# Mutations in a minibinder against a streptococcal bacteriocin immunity protein

The target was a bacteriocin immunity protein from Streptococcus.

Target sequence: MKKELIEKLEQLCEDESVVQVPDLISLFQTKLKDIQFLTTKYQLLKFSAELSQAISLYLMTHHYQAPKSVIDFGVWIARTSSEYRGQLSFWQMLALSLSGMIK

Starting binder sequence: SDREEIIRLLKEHLDEAIDLLDNPFPREETIRRVQRIIRRIGRIIRLVRRELADPEYAAVAEILIGFAELHLDRVLEMVGERFAREAAEEGN

A model of the two together, with the target as the first chain:
Amino acid sequence: MKKELIEKLEQLCEDESVVQVPDLISLFQTKLKDIQFLTTKYQLLKFSAELSQAISLYLMTHHYQAPKSVIDFGVWIARTSSEYRGQLSFWQMLALSLSGMIK
Amino acid sequence: SDREEIIRLLKEHLDEAIDLLDNPFPREETIRRVQRIIRRIGRIIRLVRRELADPEYAAVAEILIGFAELHLDRVLEMVGERFAREAAEEGN
Repeated sequence: MKKELIEKLEQLCEDESVVQVPDLISLFQTKLKDIQFLTTKYQLLKFSAELSQAISLYLMTHHYQAPKSVIDFGVWIARTSSEYRGQLSFWQMLALSLSGMIK
Repeated sequence: SDREEIIRLLKEHLDEAIDLLDNPFPREETIRRVQRIIRRIGRIIRLVRRELADPEYAAVAEILIGFAELHLDRVLEMVGERFAREAAEEGN
């Protein structure tokens, strides 16, 4: 997950449609710098959630329009995290069920 | 408008998720808050799918739903790890 995030962020930072939009290039350059120091699953999940949040906020404030590369990245984050979530969340959902939420 | 409602609900979802991530509420309150977040995400998903139903918005809808689900995943991971840790400490 981390290696592929870095690769996609590098591609976005080189994409002319992104470079021409100060808010987007600034976001992705900052995130590319930040990800270099992340090592844990928790940190990477937080990082992905923050990326999805930033892209979603941009879309909601820009008439649901963005460069295609940014839209494709947002979809990739959603789909990749969903598959990762299915594996990690199973034990978490089981833990909540076992905690006695049934009265 | 419904698009403004989507923004409001997503901001409320984000705020509630972050509050839970930052504060070690008692176990019973943590469970209640998680259940509320899960119910709210259901409302968000239904509204997004209704308001952004046109095929030209399918990718955007998927992104917004993914945003809400990712923050729920953060909450569930933190809560699951915390409860597992607490159970191990109580097993003496």

All structures and binding effects described here came from computational prediction, and none was measured.

## L64H

The first candidate, L64H in binder helix 3, ranked far lower than the starting sequence, which remained the working design. The leucine had rested against target S56 and M60, whereas with histidine the binder could not be placed reliably. A polar ring was probably a poor substitute for a hydrocarbon side chain beside the nonpolar methionine.

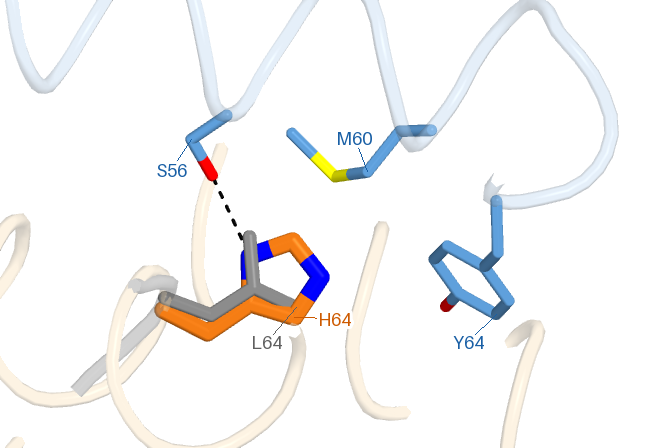
L64H, with the old side chain in gray, the new one in orange, and target S56, M60 and Y64 in blue. Dashes in these pictures mark polar contacts in a single prediction; the text follows the consensus of the predictions, so the two can differ.

## I63L

I63L, in helix 3, was predicted to diminish binding and was not kept. Isoleucine had touched target L59, I71, G74 and V75. Leucine lost V75 and reached I55 and S56 instead, and elsewhere the salt bridge from binder E69 to target R85 disappeared. Since these side chains differ in branching but not in size, the result suggested that this patch was sensitive to shape.

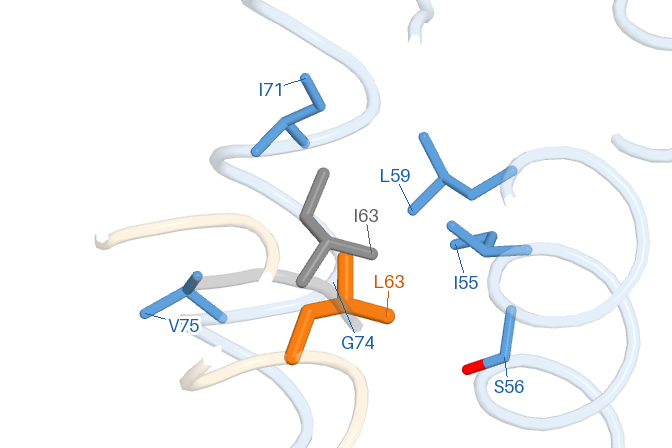
I63L among target I55, S56, L59, I71, G74 and V75.

## L10Y

With L10Y in helix 1, the candidate ranked lower than the working design and was dropped. Both side chains met target M60, but binder H71 no longer lay against target A49, nor binder R74 against target L45. The bulkier aromatic ring may have disturbed the seating of helix 3, although the local contact alone did not explain the result.

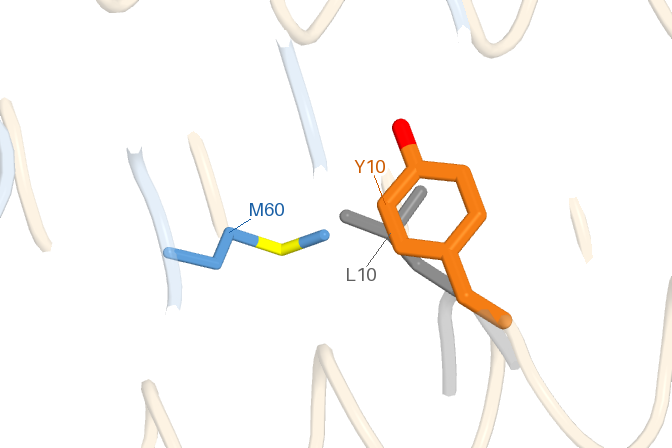
L10Y beside target M60.

## Y57Q

The loop mutation Y57Q was predicted to diminish binding, so tyrosine stayed. Its ring had leaned on target Y64, while glutamine found no lasting partner. Binder L14 also parted from target Q53, among other changes. A flexible, polar amide presumably could not replace the broad surface that one aromatic ring offers another.

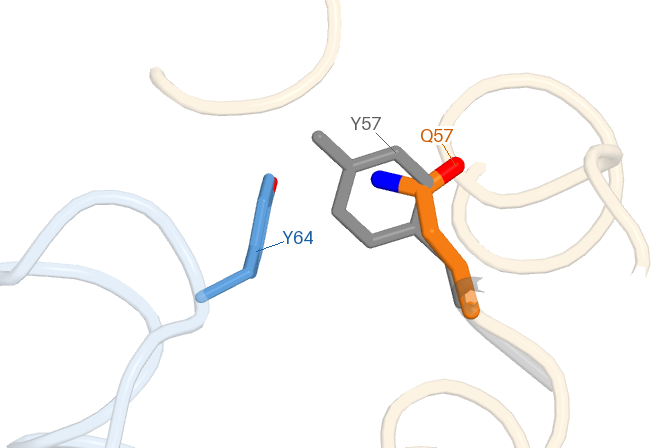
Y57Q near target Y64.

## L10I

L10I in helix 1 left the ranking essentially unchanged, and the working design kept leucine. Isoleucine preserved the contact with target M60. Binder R3 gained a hydrogen bond to the backbone of that methionine, while binder R74 lost touch with target L45. Position 10 appeared to accept different branching at the same size more readily than a tyrosine ring.

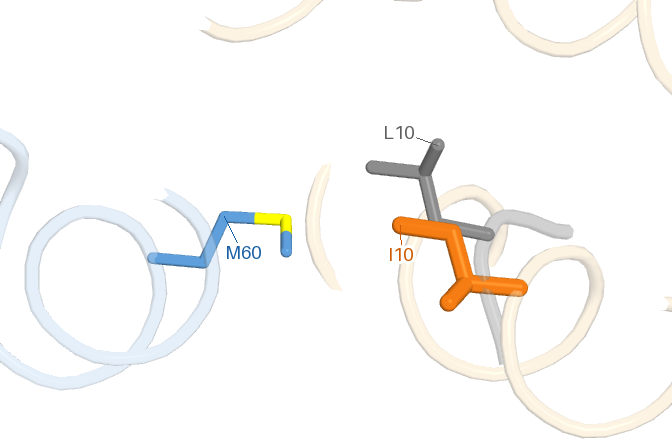
L10I next to target M60.

## E62Q

The candidate carrying E62Q in helix 3 ranked about level with the working design and was not adopted. Glutamate had formed a salt bridge with target R79, whereas neutral glutamine only grazed V75, A78 and R79. The charge pair therefore seemed to contribute little, as often happens where water competes for both partners.

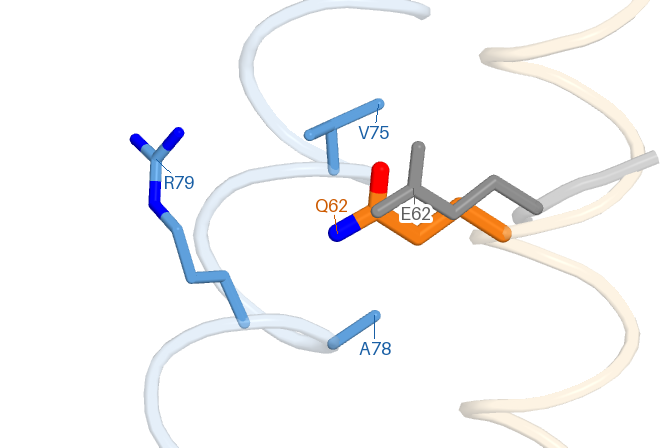
E62Q with target V75, A78 and R79.

## L64Y

L64Y in helix 3 was predicted to diminish binding sharply and was discarded. Leucine's fit against target S56 and M60 gave way to a complex too uncertain to interpret. Tyrosine has plenty of nonpolar surface, but like histidine it carries a rigid ring with a polar group, which may have been unsuited to the space.

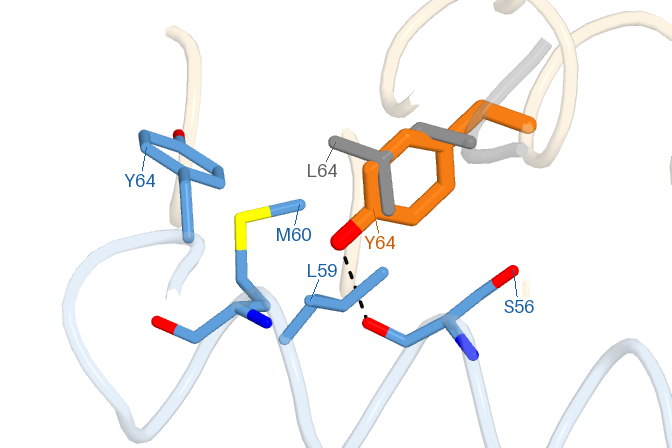
L64Y alongside target S56, L59, M60 and Y64.

## I63Y

A far lower ranking followed I63Y in helix 3, leaving the working design as it was. Isoleucine had nestled among target L59, I71, G74 and V75, and no dependable binding arrangement emerged with tyrosine. Glycine can leave a shallow hollow on a helix surface, and the one at G74 plausibly had room for a compact side chain but not a phenol ring.

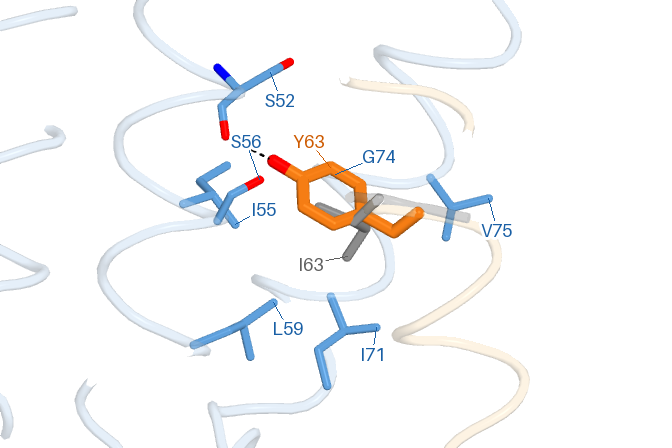
I63Y with target S52, I55, S56, L59, I71, G74 and V75.

## L64S

L64S in helix 3 ranked far lower and was set aside. With serine replacing the leucine that had met target S56 and M60, the binder's position became uncertain. Serine is small, so crowding alone could not account for the results at this site. The more likely common cause was the loss of a well-fitted aliphatic side chain.

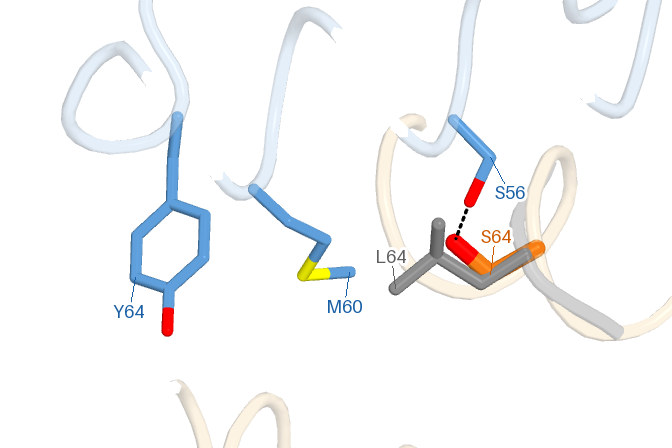
L64S near target S56, M60 and Y64.

## I7L

I7L in helix 1 was predicted to boost binding, and this candidate became the working design. Position 7 touched target M60 both before and after, and the gains appeared at other positions. Binder I6 now met M60, binder R3 hydrogen-bonded to its backbone, and binder E51 hydrogen-bonded to target Y64. Moving the side-chain branch farther from the backbone may have let this end of the binder settle more snugly around the methionine.

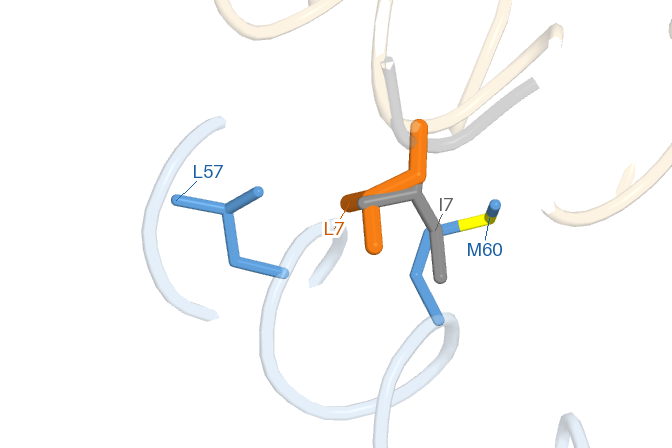
I7L beside target L57 and M60.

## I63M

Made on the I7L background, I63M in helix 3 ranked far lower and was not retained. Methionine kept target L59, G74 and V75 but exchanged I71 for I55. The binder also moved, and its F67 left target Q53 and S56 for G74 and I77. Together with the leucine and tyrosine results, this suggested that nonpolar surface was not enough at position 63 and that isoleucine's compact, β-branched shape mattered.

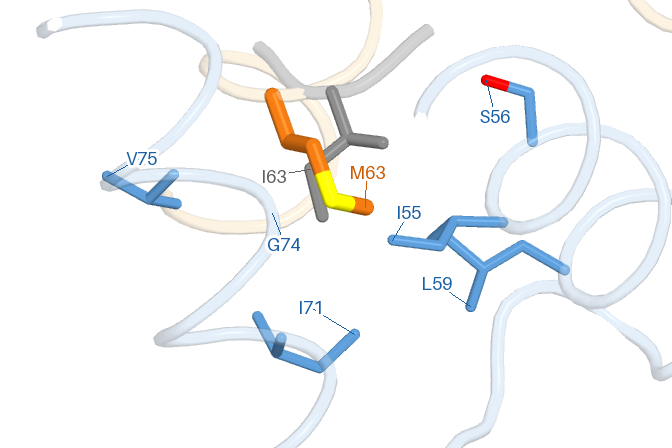
I63M among target I55, S56, L59, I71, G74 and V75.

## H71V

The helix 3 mutation H71V ranked higher and was carried forward, making the working design I7L+H71V. Histidine had touched target A49 and hydrogen-bonded to its backbone and to target Q53. Valine made no persistent contact with the target.

The binder settled into a different position, however. Binder R3 moved from target Y64 to lie along M60, binder L7 reached target T61, and the backbone of binder L10 hydrogen-bonded to target Q53. Binder F67, meanwhile, lost target S56. The benefit was probably indirect, with the smaller residue allowing a fit along helix 1 that outweighed the lost hydrogen bonds.

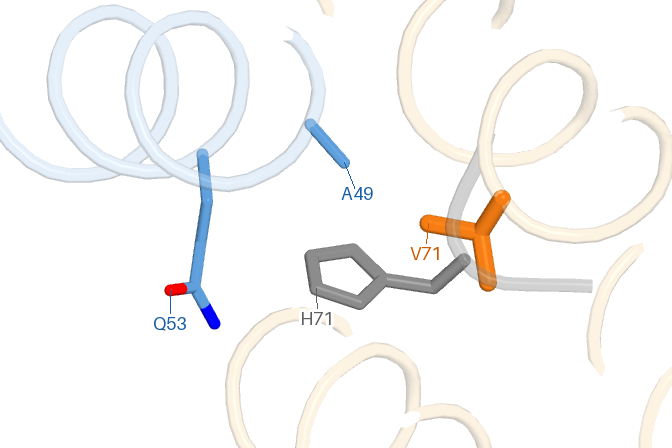
H71V with target A49 and Q53.

## L70R

L70R in helix 3 was predicted to diminish binding greatly, so leucine remained. Arginine still touched target S81, as leucine had, but the binder shifted. Its L7 lost target T61, and its L10 lost both target L57 and the hydrogen bond to Q53. A long, positively charged side chain near target R85 may have been hard to accommodate, with effects that reached helix 1.

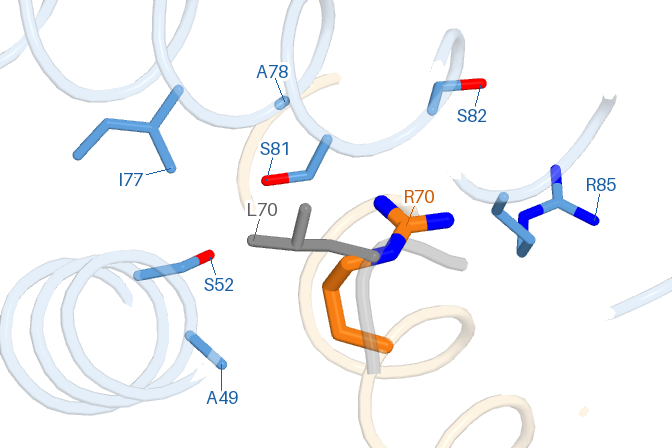
L70R amid target A49, S52, I77, A78, S81, S82 and R85.

## I41A

Predicted binding was much the same after I41A in helix 2, and the mutation was not carried forward. Neither isoleucine nor alanine engaged the target consistently, although binder D73 lost its contact with target S81. Trimming this side chain apparently mattered little to the interface, which did not establish whether it mattered to the binder's own stability.

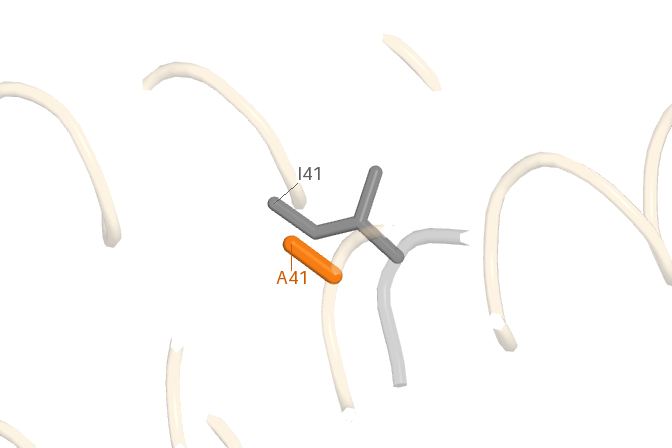
I41A, with no target residue near enough to be drawn.

## L64E

The candidate with L64E in helix 3 ranked far lower than the working design and was rejected. Leucine had still been seated against target S56 and M60, while glutamate yielded no trustworthy model of the complex. Burying a carboxylate beside methionine would be costly, consistent with the apparent need for an aliphatic residue here.

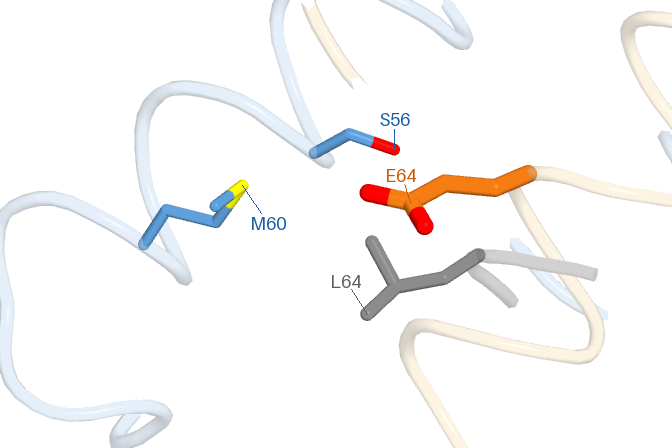
L64E next to target S56 and M60.

## L70N

L70N in helix 3 ranked far lower, and the working design stood. Asparagine retained the contact with target S81 and added a hydrogen bond to target R85. Farther away, however, binder I18, L21 and E28 lost target K46, Y42 and I102, respectively. As both arginine and asparagine fared poorly, leucine's nonpolar bulk seemed to support the wider interface in a way that a local hydrogen bond could not.

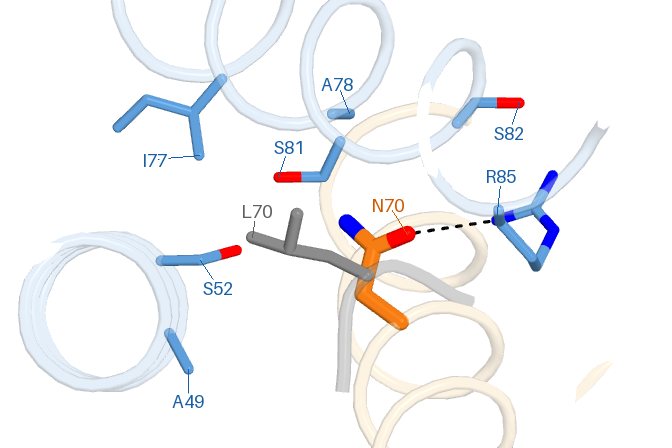
L70N with target A49, S52, I77, A78, S81, S82 and R85.

## M78A

M78A in helix 3 was predicted to diminish binding and was left out. Methionine had lain against target Y42 and L45, and alanine held neither. The binder also changed position, separating its L7 from target T61 and its L10 from target L57. The long, flexible methionine probably supplied the reach needed to hold this hydrophobic patch.

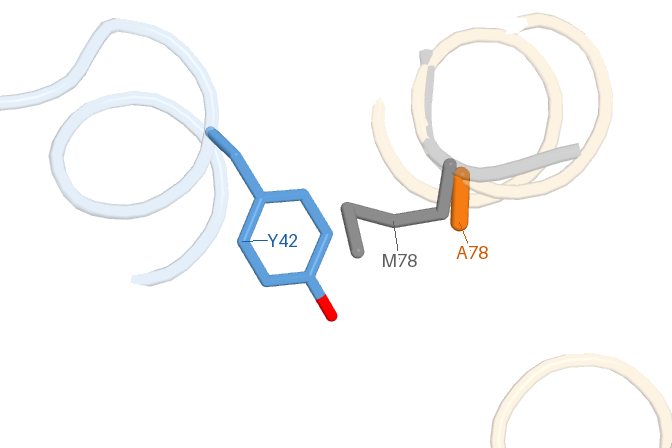
M78A near target Y42, with the old binder superimposed on the new pose.

## E77Q

E77Q in helix 3 made no appreciable difference to the ranking, and glutamate stayed. Its salt bridge with target K41 was replaced by glancing contacts from glutamine to K41 and L45. As at binder position 62, the charge pair appeared dispensable. Binder E81 also paired with K41 in the working design and may have cushioned the loss.

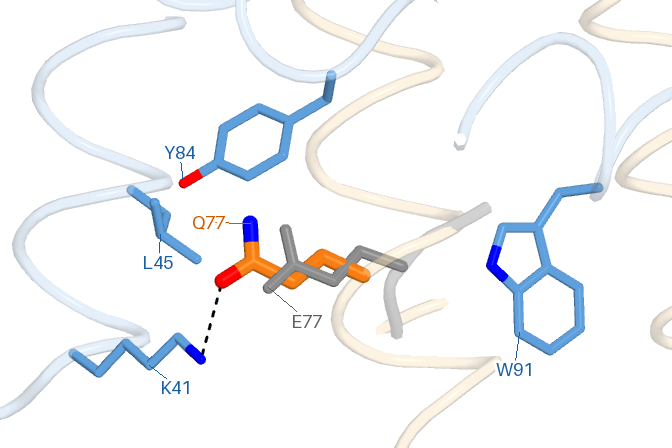
E77Q alongside target K41, L45, Y84 and W91.

## L14H

With L14H in helix 1, the candidate ranked far lower and was not kept. Leucine had spanned target A49, E50 and Q53, whereas histidine engaged only Q53, to which it hydrogen-bonded. The binder moved, its L10 losing the backbone hydrogen bond to Q53 and its L7 losing target T61. The polar ring may have competed for Q53 while covering the target helix less well than leucine.

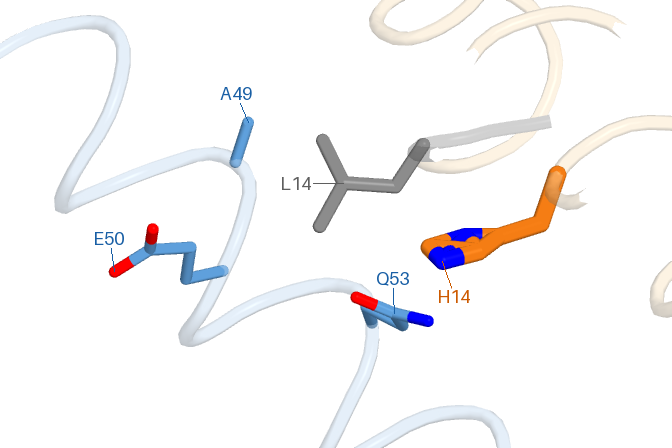
L14H beside target A49, E50 and Q53.

## I7L+H71V

The best design overall was I7L+H71V. It ranked far higher than the start, and its interface was predicted with confidence.

Final binder sequence: SDREEILRLLKEHLDEAIDLLDNPFPREETIRRVQRIIRRIGRIIRLVRRELADPEYAAVAEILIGFAELVLDRVLEMVGERFAREAAEEGN

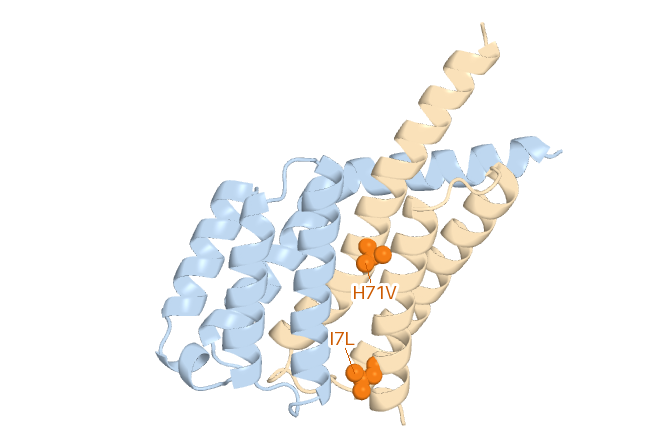
The whole final complex, with the target in pale blue, the binder in pale orange, and the side chains changed by I7L+H71V as orange spheres.

## What the predictions favored

The predictions favored closely fitted nonpolar side chains on binder helices 1 and 3. Binder L64 against target S56 and M60, and binder I63 against target L59, I71, G74 and V75, tolerated none of the replacements tried. Binder L14 near target A49 and Q53, and binder L70 at target S81, were strongly preferred to the polar alternatives tested. Toward the ends of the interface, the models favored an aromatic residue at binder position 57 for target Y64 and a long hydrophobic one at position 78 for target Y42 and L45.

Leucine at binder position 7 and valine at 71 were preferred, apparently for how they let the rest of the binder sit. Position 10 accepted leucine or isoleucine better than tyrosine, though it was tested only before H71V repositioned the binder. The salt bridges from binder E62 and E77 could each be given up with little predicted effect.

The predictions argued against polar, charged or aromatic residues at binder position 64, changes of shape at 63, and truncation at 78. They also disfavored exchanging the leucine at 14 or 70 for a polar side chain, even one that made a new hydrogen bond.